# Reshaping a minibinder against an FDX-ACB domain

The target was the FDX-ACB domain of the phenylalanine--tRNA ligase beta subunit from Aliivibrio fischeri.

Target sequence: SKFPANRRDIAIVADEAIASGDIVAECLASGGELLTSAKLFDVYRGQGVEEGKKSLAIALTLQSVERTLEEADITSAVDAIVAAIGEKFSATLR

Starting minibinder sequence: QIELLKGFKSIEEFERAFAVVYDYLGGNRELAIRFMYVLYEKVRRGEVRYPEGMFDVLQEFAAQQ

Modelled complex:
């Protein structure tokens, strides 16, 4: 695409037992046409994360083939992703 | 000793990468090790750049399991 890509990193708290690949797959399924990639780059279990849970750092890349994205476009896509993984996995935005 | 360690800057970097892969694959150690070998071979052959291409390979690998 000739239009800029936009990266947003999110931190998702999820139950230890959930494969983070399943969460990433749901991000891809729920991110719509604008989401071009979702990449897990860190798993954290230290201070501030409840026992039995983990914090997943996921890099989301959004891009349109038709236009430059505005902040509202990005926010809407990220909100949809967070809602979907929240519904399916009880995962929460940190 | 695992030949995979020769492809990383340090054992700490290998362990960090492995932890991400392991968790991504649902806590399956054997599958995570197999992936690390696949990644190593692709990087050695120049098919993938590390670390930039690791996650794309991981997503493809996971989809084939």

All structures and binding outcomes described here were predicted by computation, and none was measured.

## Helices 2 and 4

The first candidate carried D23Y and F55L. In binder helix 2, Asp23 formed salt bridges with the target's Arg45 and Lys54, hydrogen-bonded to Ser20 and rested against Val43. In helix 4, Phe55 lay against the target's Lys39 and Leu40. The candidate came out far behind the starting design in the prediction, with no reliable placement on the target. Tyrosine cannot supply aspartate's negative charge, a plausible cause, although F55L may have contributed.

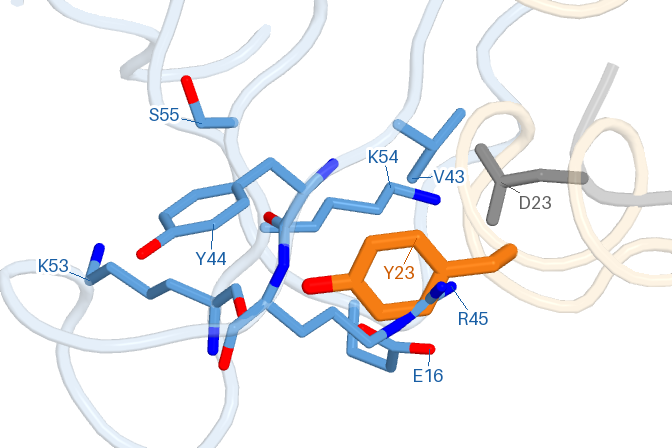
D23Y overlaid on the starting pose near target Val43, Arg45 and Lys54, with the old side chain gray, the new one orange and target residues blue. These views use one predicted model apiece and draw its polar contacts as dashes; some don't hold up in repeat predictions, and the text doesn't count them.

The starting design remained the parent, meaning the best design so far, and next received V20F and Y24Q. Binder Val20 touched target Leu40, while Tyr24 covered target Gly21 and Val24 and hydrogen-bonded through its backbone to Ser20 and Gly21. The prediction put this pair far behind and left its position uncertain. Phenylalanine may have crowded the site, or polar glutamine may have covered the nonpolar surface poorly.

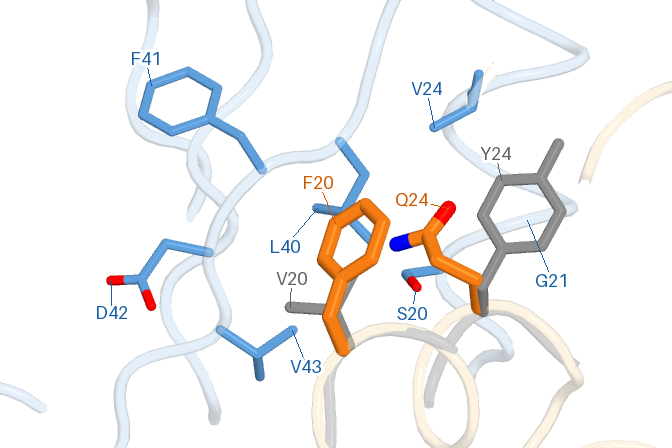
V20F and Y24Q on the parent's pose, beside target Gly21, Val24 and Leu40.

Y24R and F55Y changed the binder rings lying against target Gly21 and Val24, and against Lys39 and Leu40, respectively. This candidate also finished far behind the parent. No dependable arrangement emerged, perhaps because charged arginine suited the nonpolar patch badly, though the added hydroxyl at position 55 could not be excluded.

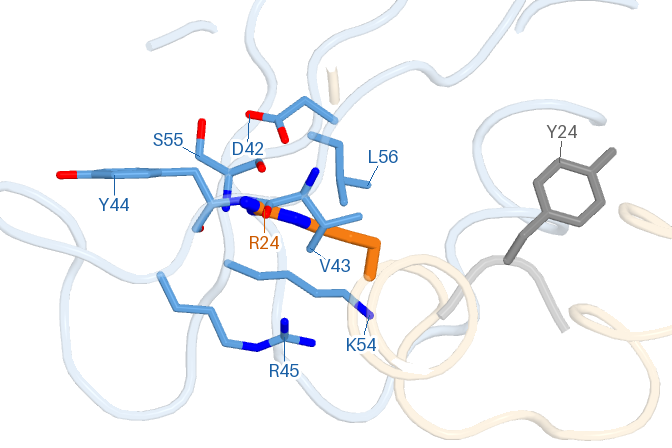
Y24R on the parent's pose, with target Asp42, Val43, Arg45 and Lys54.

V20R and D23W replaced the valine touching target Leu40 and the aspartate paired with target Arg45 and Lys54. Together they fell far behind in the prediction, and their contacts could not be assigned. Removing a negative charge while adding a positive one probably worked against the target's basic side chains.

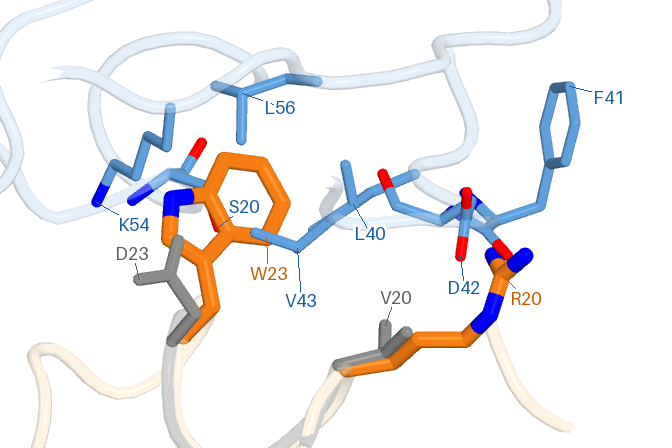
V20R and D23W on the parent's pose, near target Leu40, Val43 and Lys54.

F55N alone exchanged the binder ring resting on target Lys39 and Leu40 for a small polar amide. It came out far ahead in the prediction and became the parent. Asn55 still touched Lys39, while binder Tyr24 now reached Leu40 and binder Val20 extended its contact to target Phe41 and Asp42. Removing the bulky ring may have let helix 2 settle more closely, so a smaller side chain could have helped through its neighbors.

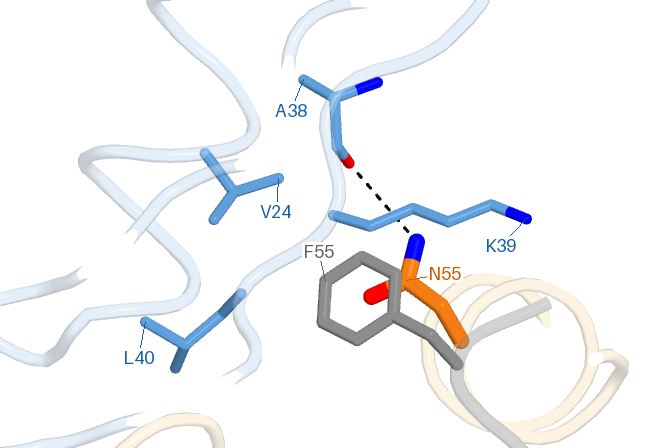
F55N beside target Val24, Ala38, Lys39 and Leu40.

## Around the target's Ser20 and Lys39

With Asn55 carried forward, D23Y and Y24M altered adjacent binder residues. Both hydrogen-bonded to target Ser20; the aspartate also made its salt bridges, and the tyrosine covered Gly21, Val24 and Leu40. The result lay far behind the new parent, without a trustworthy model of the complex. Methionine preserved nonpolar character, but the combined loss of charge and ring was apparently too costly.

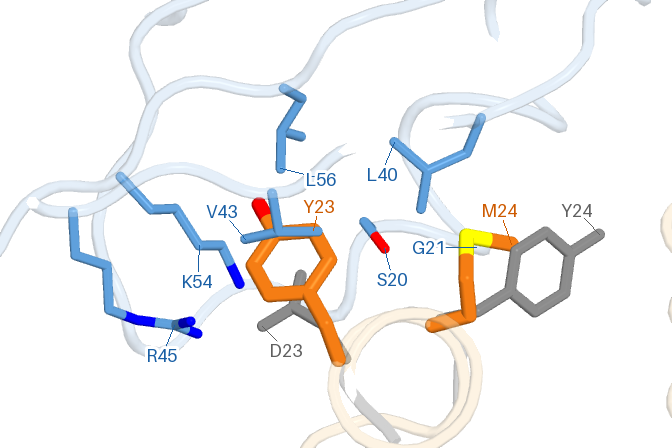
D23Y and Y24M on the parent's pose, near target Ser20, Gly21, Arg45 and Lys54.

D23L and E52Q replaced the binder's salt-bridging aspartate and a loop glutamate that only grazed target Lys39. In the prediction, this candidate trailed far behind and found no clear seat on the target. Leucine resembles aspartate in shape but offers neither charge nor side-chain hydrogen bonds, making it the likelier cause, although neither replacement was tested alone.

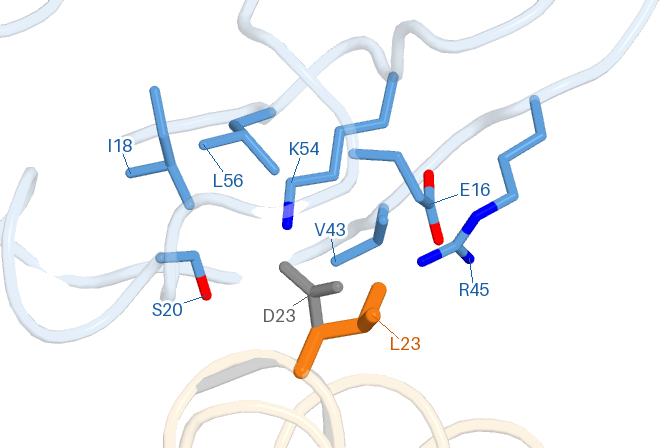
D23L on the parent's pose, among target Glu16, Ser20, Arg45 and Lys54.

V20I and Y24W enlarged the binder valine lying along target Leu40, Phe41 and Asp42, and the tyrosine over Gly21, Val24 and Leu40. The pair came out ahead in the prediction, and both replacements were kept. Ile20 and Trp24 retained the same partners, including the backbone hydrogen bonds from position 24. Somewhat larger side chains of the same chemical kind probably filled the space better, though the credit could not be divided. In this new parent, binder Asn55 also hydrogen-bonded to the backbone of target Leu40, and the backbone of binder Glu52 to target Lys39.

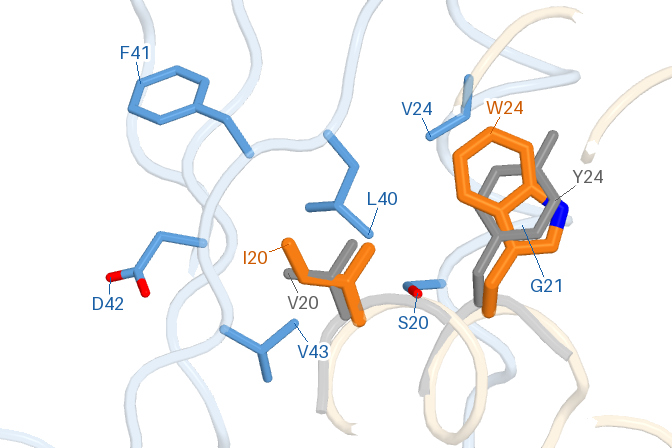
V20I and Y24W with target Gly21, Val24, Leu40, Phe41 and Asp42.

## The target strand from Lys39 to Asp42

W24I and N55I put isoleucine in place of the binder's ring over target Gly21, Val24 and Leu40 and its amide bonded to the Leu40 backbone. The prediction left this candidate far behind, with its docking unresolved. Isoleucine has neither a broad flat face nor a hydrogen-bonding side chain, and either loss might have mattered.

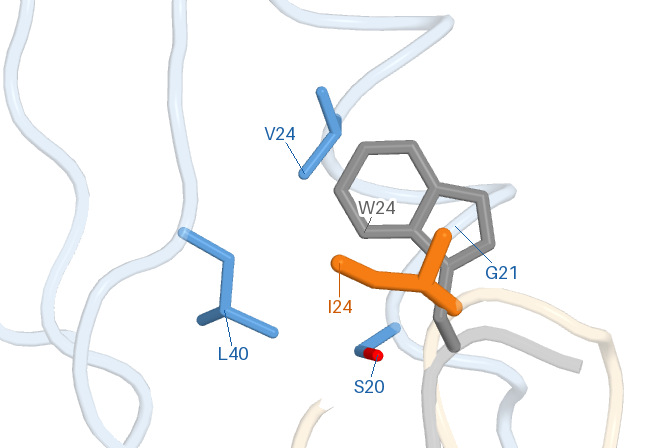
W24I beside target Ser20, Gly21, Val24 and Leu40.

Next came I20L and N55G. Binder Ile20 lay along target Leu40, Phe41 and Asp42, while Asn55 touched target Lys39 and bonded to Leu40. The candidate came out far behind. Leu20 kept the same neighbors, but Gly55 made no lasting contact, and binder Glu52 lost its backbone hydrogen bond to Lys39. Glycine removed the amide and may also have loosened helix 4, since its flexibility tends to destabilize helices.

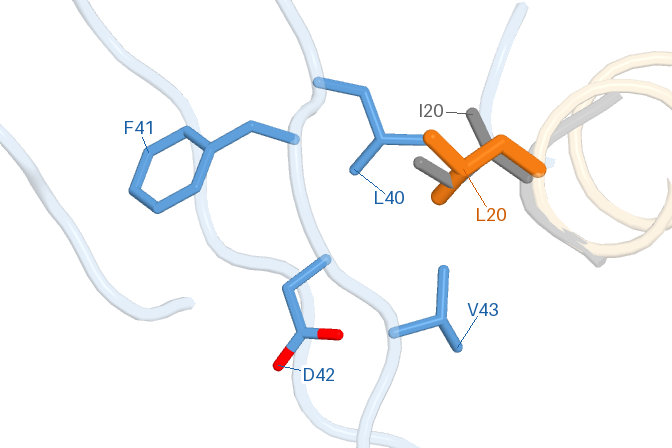
I20L against target Leu40, Phe41, Asp42 and Val43.

I20L was then paired with N55F, changing the same strand-facing isoleucine and restoring the original ring in place of the amide bonded to target Leu40. This combination, too, landed far behind the parent. Leu20 held its contacts and Phe55 leaned on Leu40, but the hydrogen bonds from binder positions 52 and 55 were gone. That agreed with the earlier preference for asparagine, although both I20L candidates could also have suffered from leucine's different branching.

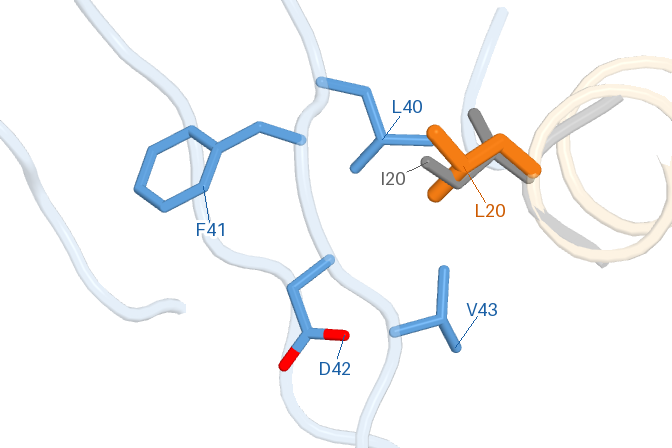
I20L alongside the target stretch from Leu40 to Val43.

E52P and Q59A changed the binder glutamate whose backbone bonded to target Lys39 and a helix 4 glutamine that brushed target Leu28. The candidate came out about level in the prediction, so the parent was retained. Pro52 preserved the backbone bond, while Ala59 had no persistent contact. Proline still has a carbonyl to accept a hydrogen bond, which probably explained why the glutamate side chain seemed dispensable.

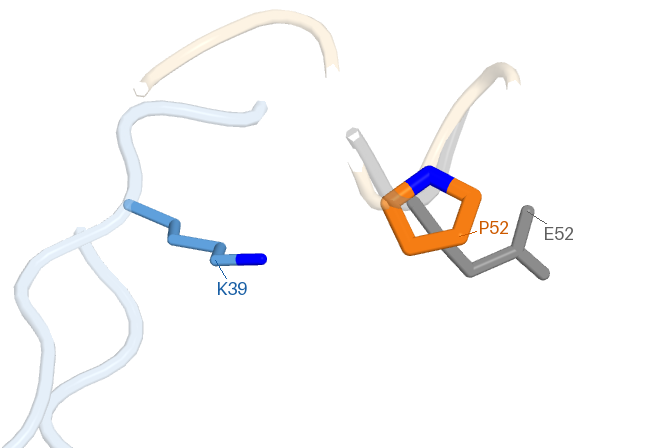
E52P next to target Lys39.

I20R and E52Y replaced the binder isoleucine on target Leu40, Phe41 and Asp42, and the loop residue bonded to Lys39. They ended far behind, yielding no credible bound arrangement. Arginine might have seemed a partner for Asp42, but burying its charge against the neighboring nonpolar residues was probably costly. As with V20R, a second replacement clouded that reading.

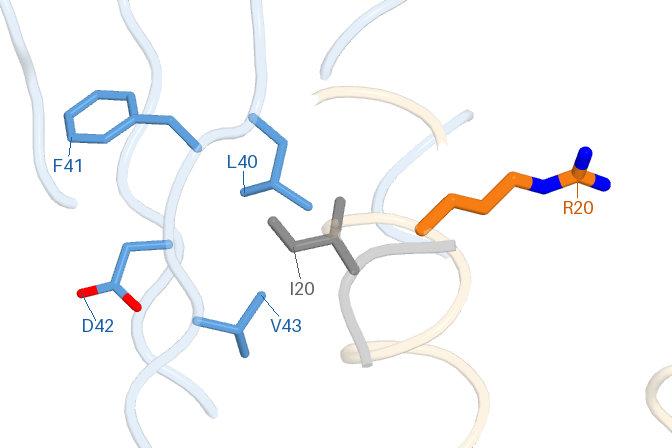
I20R with target Leu40, Phe41, Asp42 and Val43.

## The target helix from Ser20 to Leu28

R49E reversed the charge of a binder loop residue with no stable target contact, and Q59R lengthened the side chain that skimmed target Leu28. The prediction placed this candidate ahead, and it became the parent. Arg59 now lay against Leu28, whereas Glu49 still had no regular partner. Arginine's long hydrocarbon stem may have improved the packing. The contacts offered no explanation for any effect of Glu49, but an indirect contribution remained possible.

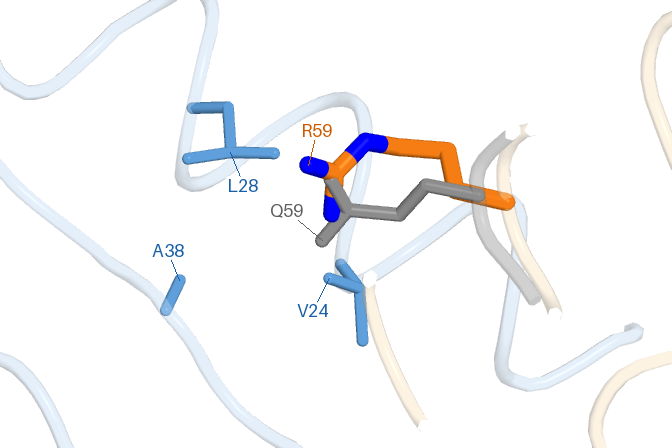
Q59R near target Val24, Leu28 and Ala38.

W24L and R59F exchanged the binder tryptophan over target Gly21, Val24 and Leu40, and the arginine against Leu28. This pair came out far behind the parent and could not be placed with any certainty. Both new residues were hydrophobic, suggesting that nonpolar character alone was insufficient. Leucine may have covered too little of the tryptophan's patch, though Phe59 might also have fitted badly.

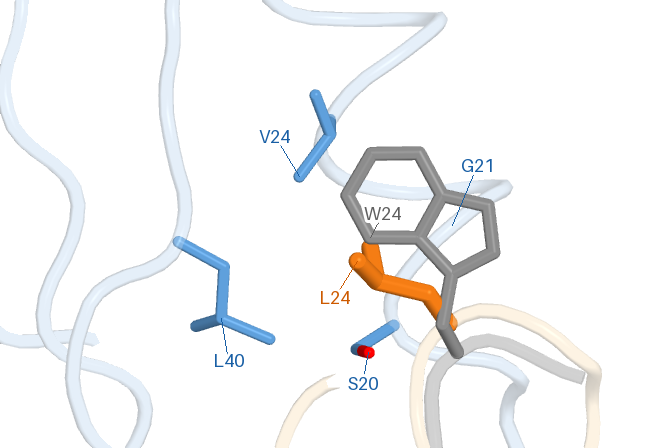
W24L among target Ser20, Gly21, Val24 and Leu40.

I20M and W24T changed the helix 2 side chains that shared target Leu40 and extended toward Asp42 and Gly21, respectively. The candidate dropped far behind in the prediction. The binder adopted a different pose, with Met20 only glancing against target Gly21 and Thr24 making no sustained contact. Flexible methionine and small threonine probably could not reproduce the surface that had positioned the helix.

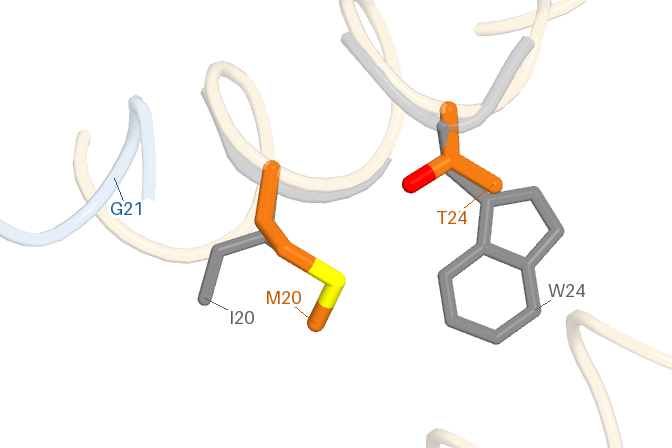
I20M and W24T near target Gly21, with the old binder laid onto the new pose.

D23A and G26Q removed the binder carboxylate paired with target Arg45 and Lys54 and added a side chain to a loop glycine lightly touching target Ala19. The prediction put them far behind, with no convincing binding mode. Lost salt bridges were again a likely reason, although glutamine could also have strained a loop that relied on glycine's flexibility.

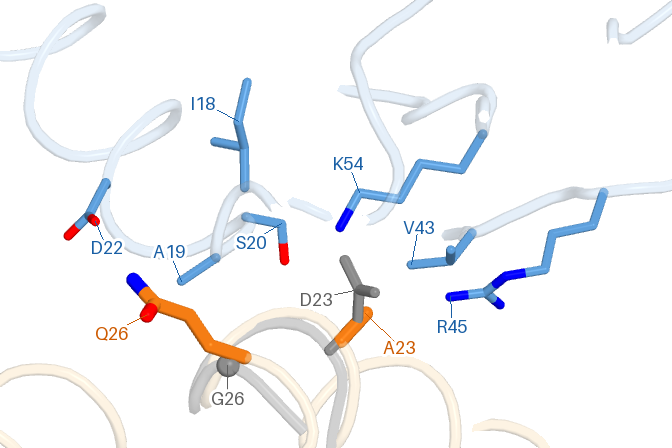
D23A and G26Q on the parent's pose, near target Ala19, Ser20, Arg45 and Lys54.

## The whole interface

The best design carried V20I, Y24W, R49E, F55N and Q59R. It came out far ahead of the starting design in the prediction, with a confidently modelled interface.

Final sequence: QIELLKGFKSIEEFERAFAIVYDWLGGNRELAIRFMYVLYEKVRRGEVEYPEGMNDVLREFAAQQ

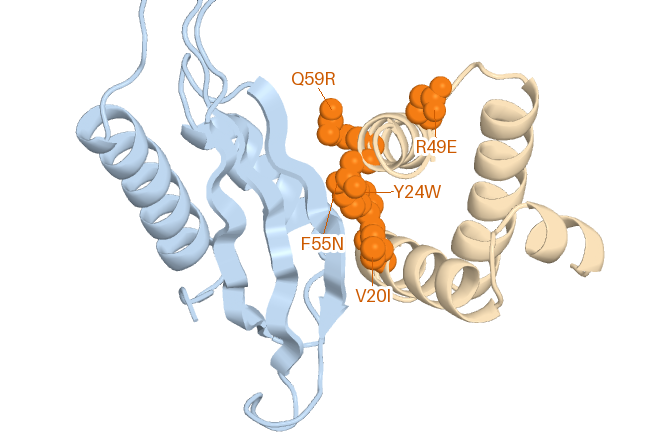
The final complex, with the target pale blue, the binder pale orange and side chains that differ from the start as orange spheres.

On binder helix 2, the predictions favored a charged anchor between hydrophobic side chains. Asp23 engaged target Ser20, Arg45 and Lys54, despite the like charge of nearby Glu16. Position 20 suited a beta-branched residue, valine or isoleucine, along the target strand, and position 24 suited an aromatic ring over target Gly21, Val24 and Leu40. Isoleucine with tryptophan was the best pairing tried.

On helix 4, the clearest preference was for small, polar Asn55, able to hydrogen-bond to the target's Leu40 backbone. Binder position 52 appeared to work through its backbone, and Arg59, introduced together with Glu49, added contact with target Leu28.

The predictions argued against replacing Asp23, losing the ring at position 24, abandoning beta-branching at position 20, or putting glycine or a bulky hydrophobic residue at position 55. Apart from the preference for asparagine over phenylalanine, these lessons rested on paired replacements.